The target was the flagellar export chaperone FliS from Sphingomonadales.

Target sequence: MSHYATTLGRNPEATYRQIDIAGRTGEADPHQLVALLYDELGRALRAVVAAIDSGNRAVKSDKATRAISILFALEAGLDFERGGSLSKTLAGLYRGARAKLIDASLGDDPGPFIEVATNMAQIAQAWAEVRQR

Starting nanobody, numbered sequentially along the chain: QLQLVESGGGLVQAGGSMRLSCAASGFILLAEVGWHRQAPGKQRELVAKIDLVNTDYDDSVKGRFTISRDNTKNTVYLQMNSLKVEDTAVYYCAAEVFRYTGSETYWGQGTQVTVSS

Nothing was measured in the laboratory: the structures and the effects on binding are all computed predictions.

The first step combined R99T and T101R in the binder's CDR3, where Arg99 lay against target Val130 and Thr101 against target Asp79. The pair ranked far worse than the starting design, which remained the reference. The variant could not be placed reliably on FliS, and neither substitution could be blamed individually.

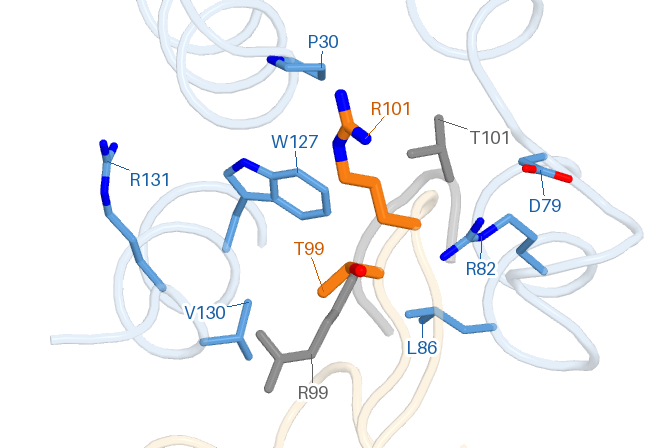
R99T and T101R near target Asp79, Val130 and Arg131, with old side chains in gray, new ones in orange and target residues in blue. Here and below, any dashes link polar atoms that lie close in one sampled model; the text goes by what most predictions agree on, which may be fewer bonds.

The second step, D51N, altered a CDR2 aspartate that touched target Leu86 and Thr89 and hydrogen-bonded to the latter. It was predicted to be very harmful, and no dependable complex emerged. Asparagine is nearly the same shape as aspartate, so the loss probably reflected the missing charge or the exchange of an acceptor oxygen for a donor group.

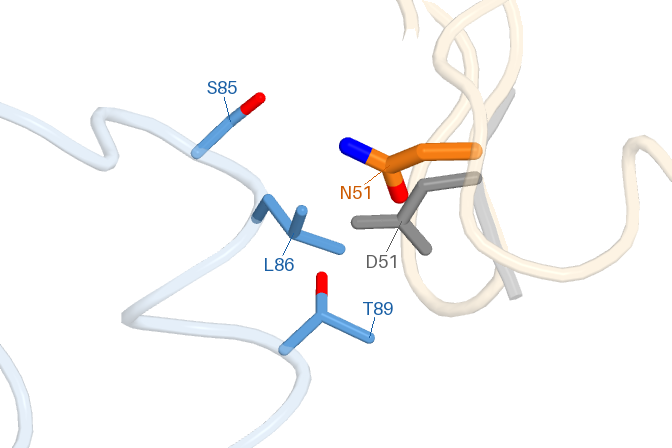
D51N beside target Ser85, Leu86 and Thr89.

N54H and Y100S came next. In CDR2, Asn54 hydrogen-bonded to target Thr89. In CDR3, Tyr100 lay among target Val34, Leu74, Gly77, Leu78 and Trp127, with hydrogen bonds to Tyr94 and the Leu74 backbone. This variant ranked far below the reference, and its binding geometry was uncertain. Removing so well enclosed a ring was a plausible cause, although the histidine may have contributed.

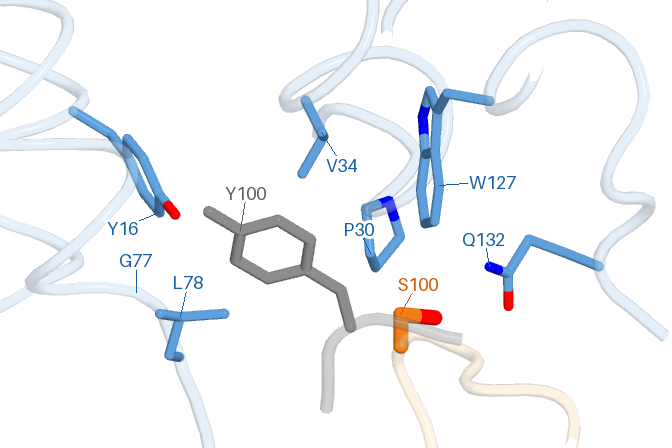
Y100S superimposed on the reference pose, among target Val34, Gly77, Leu78 and Trp127.

The fourth step paired F98M with S103N in CDR3. Phe98 contacted target Leu78, Leu86, Ser87, Leu90 and Trp127, while Ser103 shared a main-chain hydrogen bond with target Arg82. Together the substitutions were predicted to be strongly harmful, leaving no trustworthy pose. Since asparagine could in principle keep a main-chain bond, suspicion fell more on the lost ring, but the effects were not separated.

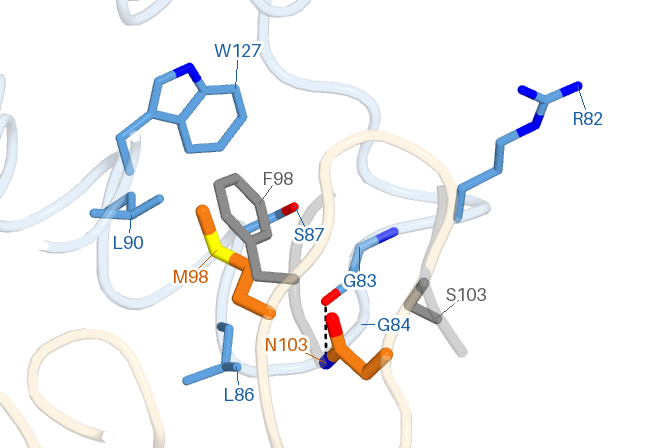
F98M and S103N with target Arg82, Leu86, Leu90 and Trp127.

The fifth step introduced A31M in CDR1 and V53R in CDR2. Ala31 only grazed target Leu86, and Val53 rested on target Thr89 and Leu93. The design ranked far better and became the reference. Met31 was still marginal to the interface, whereas Arg53 kept the valine's contacts and added a hydrogen bond to the backbone of target Gly92. Elsewhere, binder Phe27, Leu29 and Leu52 gained contacts with target Ala126, Ile123 and Thr89, respectively. Arginine may have suited this helix because its aliphatic stem can cover nonpolar surface while its tip reaches a carbonyl, though an indirect contribution from Met31 could not be excluded.

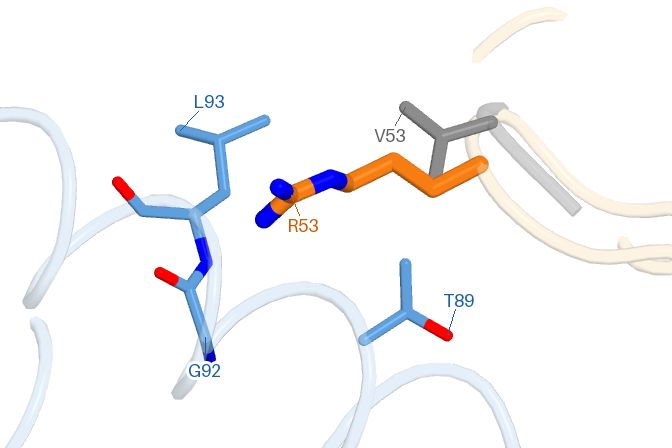
V53R alongside target Thr89, Gly92 and Leu93.

On that background, G102S changed a CDR3 glycine that lightly brushed target Arg82 and Gly83. The substitution was predicted to be helpful and was carried forward. Serine touched the same residues just as lightly, so the contacts did not explain the gain. One possibility was that a residue less flexible than glycine steadied the loop.

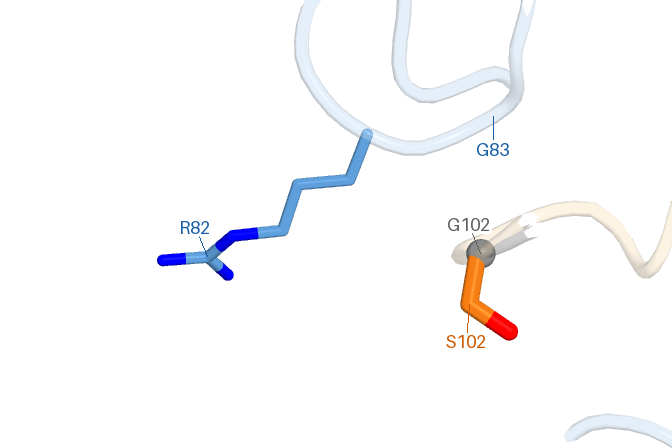
G102S next to target Arg82 and Gly83.

The seventh step, F98H, replaced the binder ring lying against target Leu78, Leu86, Ser87, Leu90 and Trp127. It ranked much worse than the reference, with no well-defined placement on the target. Histidine is also aromatic, but it is smaller and more polar, which probably made it a poor partner for leucines and tryptophan.

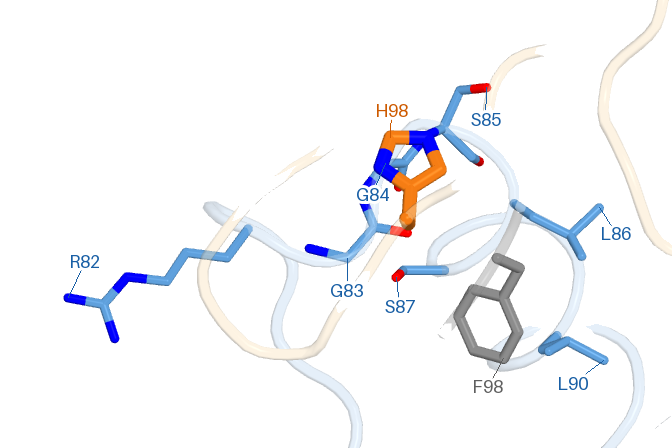
F98H overlaid on the reference pose, near target Leu86, Ser87 and Leu90.

In the eighth step, F27H made the same exchange in CDR1, where Phe27 touched target Gln125, Ala126 and Glu129. The result ranked better and was adopted as the reference. His27 retained the contacts with Ala126 and Glu129 but not Gln125. This patch was more polar than the surroundings of binder Phe98, and histidine may have been a more agreeable neighbor for the glutamate, although no hydrogen bond between them was modelled in this design.

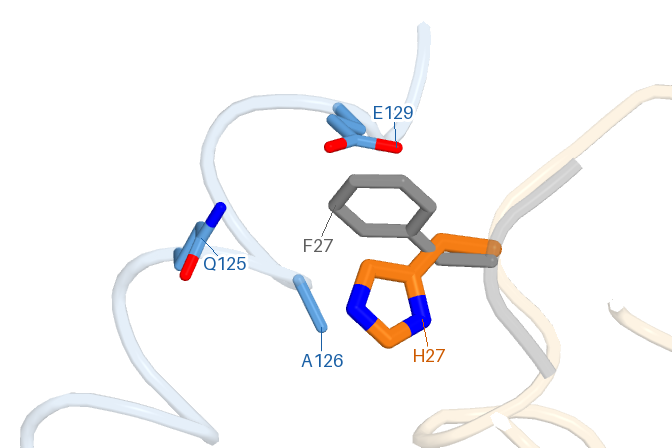
F27H beside target Gln125, Ala126 and Glu129.

M31I and R99K were then made together. Binder Met31 had only a glancing contact with target Leu86, while Arg99 lay against target Val130 and, in this reference, also hydrogen-bonded to the backbone of target Arg131. The combination was predicted to be very harmful, and its pose was unresolved. Lysine keeps the charge but may not have reproduced arginine's reach and bonding geometry. Alternatively, the branched isoleucine may have disturbed CDR1.

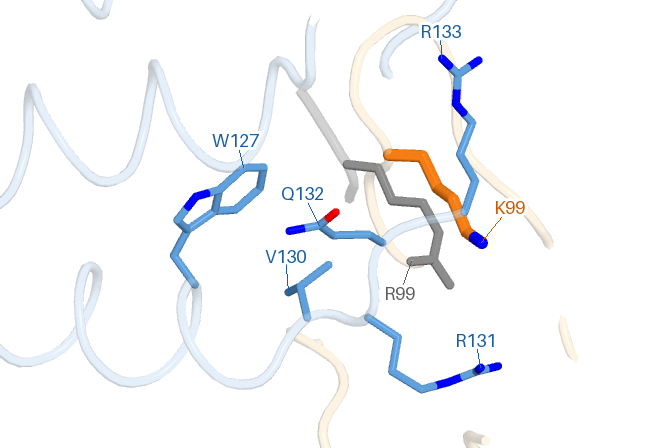
R99K placed on the reference pose, with target Trp127, Val130 and Arg131.

The tenth step, L30G, concerned a CDR1 leucine in contact with target Leu86, Leu90, Ala126 and Trp127. The variant ranked far worse and yielded no reliable complex. Leucine had bridged nonpolar residues from separate target helices, so glycine presumably left a gap between them, and it may also have loosened the binder's loop.

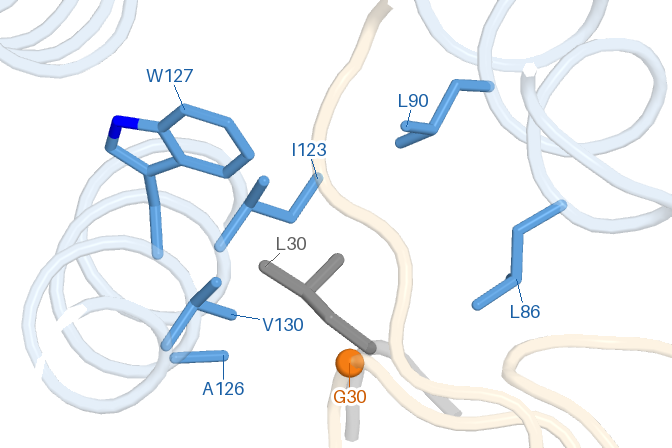
L30G among target Leu86, Leu90, Ala126 and Trp127.

The same leucine was changed by L30F, accompanied by E32Y at a CDR1 glutamate that hydrogen-bonded to target Ser85. These substitutions were predicted to be strongly harmful. Phe30 kept the leucine's partners and also reached target Ile123 and Val130, while Tyr32 leaned on Ser85 without the hydrogen bond. Binder His27 gained a hydrogen bond to target Glu129, and binder Leu52 and Phe98 met target Leu90 and Gly83, respectively, but binder Leu29 lost touch with target Gln122 and Ile123. The added contacts evidently did not compensate for some cost, perhaps the lost Ser85 bond or crowding by the larger rings.

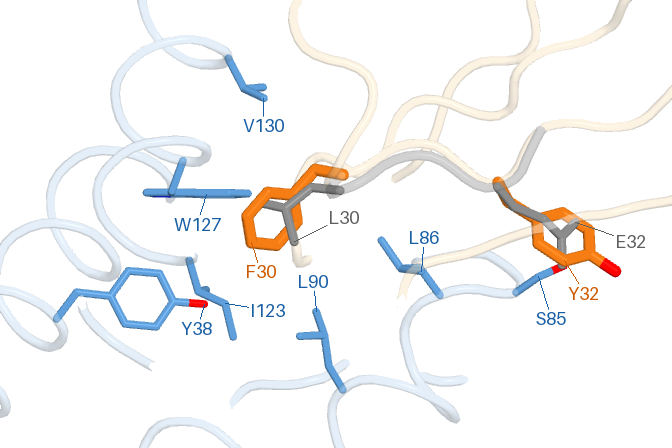
L30F and E32Y with target Ser85, Leu86, Leu90, Ile123 and Trp127.

In the twelfth step, R99D reversed the charge of the binder residue that engaged target Val130 and the Arg131 backbone. It ranked far below the reference. Asp99 scarcely reached target Trp127 and Val130, and the backbone bond was gone. Binder Tyr100 also stopped packing against target Tyr94, although His27 gained a hydrogen bond to target Glu129. Aspartate was probably too short for the site, and its carboxylate could not replace arginine as a donor.

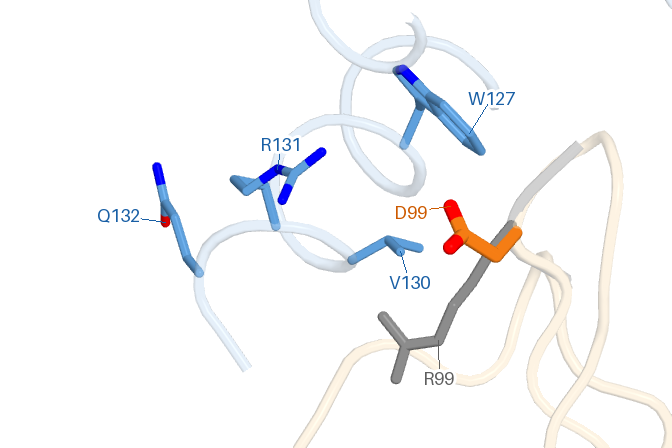
R99D near target Trp127, Val130, Arg131 and Gln132.

R99S next put a small, neutral residue in place of that arginine, with its contacts to target Val130 and Arg131. The predicted effect was very harmful. Like aspartate, serine only skimmed target Trp127 and Val130 and made no bond to Arg131. This suggested that the loss of arginine's long, hydrogen-bonding side chain was costly even when no negative charge was introduced.

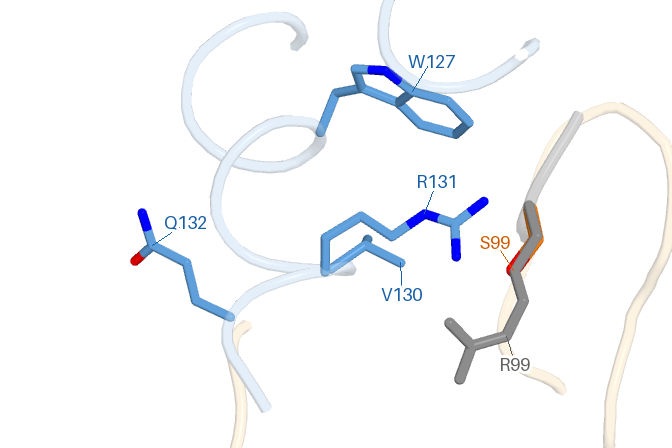
R99S near target Trp127, Val130, Arg131 and Gln132.

The fourteenth step, D51T, returned to the CDR2 aspartate that touched target Leu86 and bonded to Thr89. The design ranked much worse. Thr51 kept only the Leu86 contact, while binder Asn54 lost its own hydrogen bond to Thr89 and binder Leu52 parted from Leu86. Taken with D51N, this implied that the carboxylate helped to organize CDR2 around target Thr89 in a way that neither neutral replacement could.

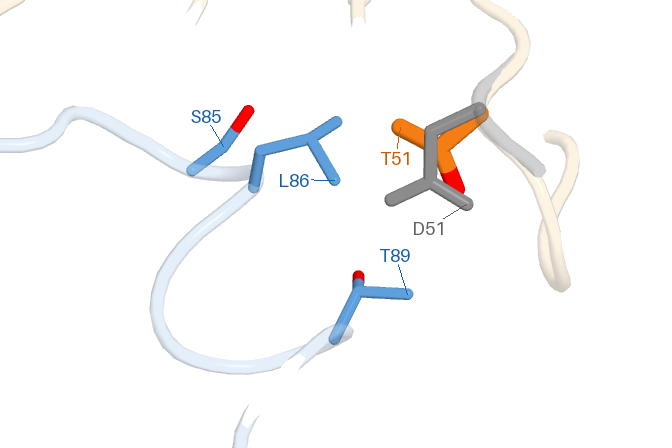
D51T beside target Ser85, Leu86 and Thr89.

S102V followed, at the CDR3 serine on the fringe of target Arg82 and Gly83. Valine was predicted to be highly harmful, and the binder's position became uncertain. The sparse contacts offered little explanation. Because both glycine and serine had been accommodated, a branched, nonpolar side chain may have been incompatible with the shape of the loop.

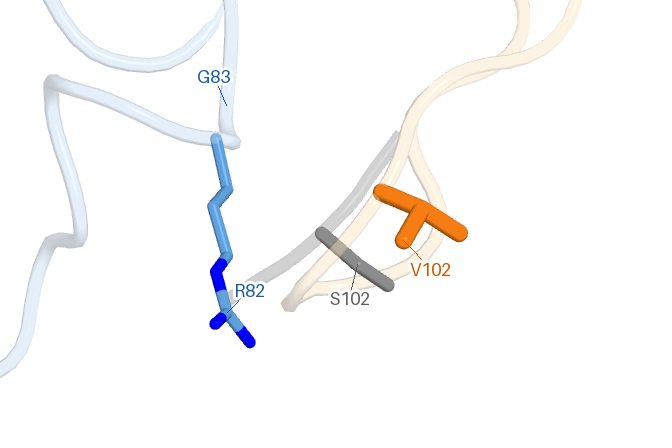
S102V next to target Arg82 and Gly83.

The sixteenth step made Y100N alone. The binder's tyrosine sat among target Val34, Leu74, Gly77, Leu78, Tyr94 and Trp127, hydrogen-bonding to Tyr94 and the Leu74 backbone. Against the reference, the variant ranked far worse. Asn100 touched only Trp127 and made neither bond. Binder Ser103 also lost its main-chain bond to target Arg82, and Glu96 its contact with target Gly84, while His27 picked up target Gln125. The tyrosine thus appeared both to fill a pocket and to hold the rest of CDR3 in place, a reading consistent with the earlier variant containing Y100S.

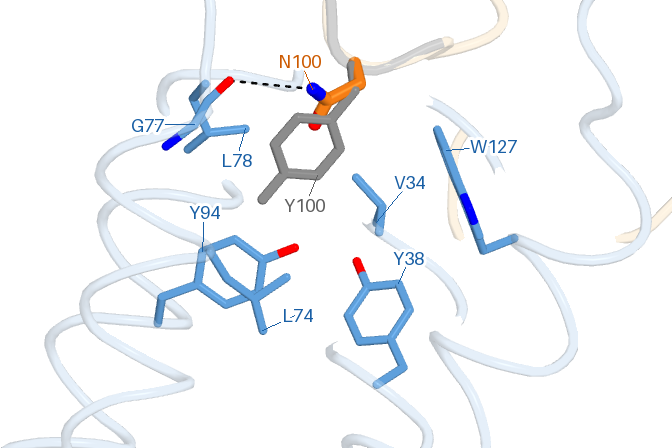
Y100N among target Val34, Leu74, Leu78, Tyr94 and Trp127.

With L52R, an arginine replaced a CDR2 leucine that in this reference contacted target Leu86, Thr89 and Ile123. The substitution was predicted to be very harmful and gave no credible bound arrangement. Arginine had been accommodated at neighboring position 53, but here it probably forced a bulky, charged group into largely nonpolar surroundings.

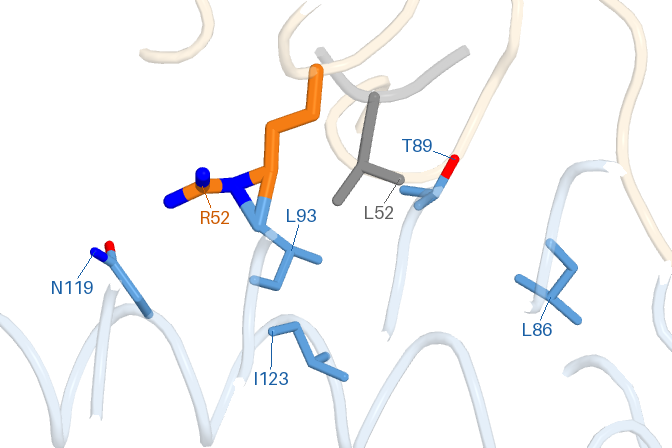
L52R with target Leu86, Thr89, Leu93 and Ile123.

The eighteenth step, F98L, put an aliphatic side chain where binder Phe98 met target Leu78, Leu86, Ser87, Leu90 and Trp127. It ranked far worse, and the complex could not be modelled with confidence. Hydrophobicity alone therefore seemed insufficient. Considered with the histidine and methionine variants, the result pointed to a need for a large, flat, nonpolar ring.

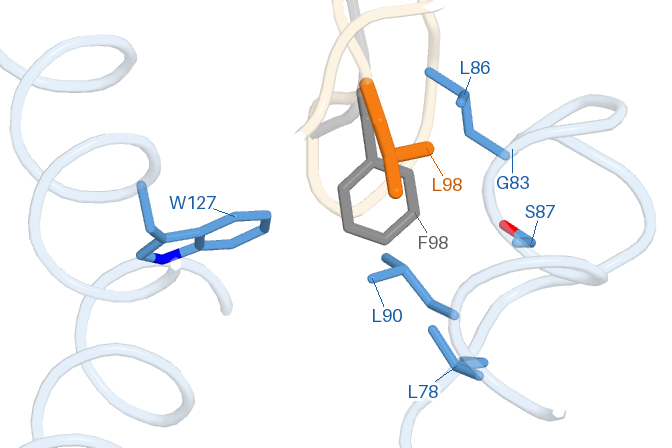
F98L among target Leu78, Leu86, Leu90 and Trp127.

The best design overall was the reference established at the eighth step. It carried F27H, A31M, V53R and G102S, ranked far better than the starting nanobody and had a confidently predicted interface.

Final sequence: QLQLVESGGGLVQAGGSMRLSCAASGHILLMEVGWHRQAPGKQRELVAKIDLRNTDYDDSVKGRFTISRDNTKNTVYLQMNSLKVEDTAVYYCAAEVFRYTSSETYWGQGTQVTVSS

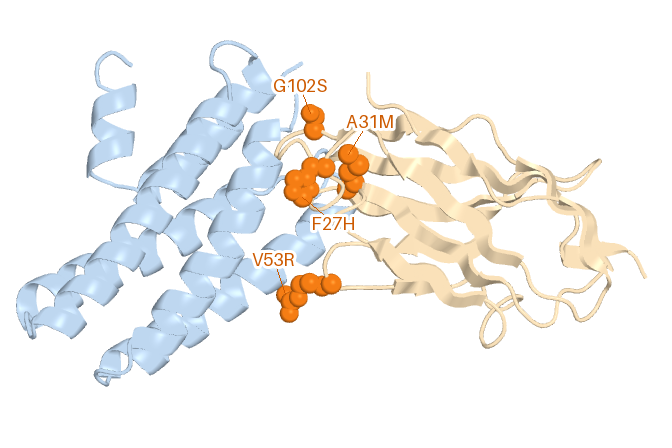
The whole final complex, with FliS in pale blue, the binder in pale orange and the side chains from F27H, A31M, V53R and G102S as orange spheres.

The predictions favored a binder that covered the nonpolar surface around target Leu78, Leu86, Leu90, Ile123 and Trp127 with closely fitted side chains. On the binder, this meant phenylalanine at 98, leucines at 30 and 52, and tyrosine at 100, which combined ring packing with hydrogen bonds to target Leu74 and Tyr94. Around that core they favored specific polar partners, notably binder Asp51 for target Thr89 and binder Arg99 for target Val130 and the Arg131 backbone. Binder Asn54 also bonded to Thr89, Glu32 and Glu96 to target Ser85, and Ser103 to target Arg82, although none of these was changed alone.

The predicted gains came from the binder's periphery: a more polar ring at 27, a small serine at 102, and arginine at 53 together with methionine at 31. The predictions disfavored shrinking the core side chains or making them polar or charged, shortening Arg99, neutralizing Asp51, placing valine at 102, and putting aromatic rings at 30 and 32 together. Even conservative substitutions such as D51N and F98L were expected to weaken binding greatly, so the exact shape and charge of a side chain appeared to matter more than its broad chemical class.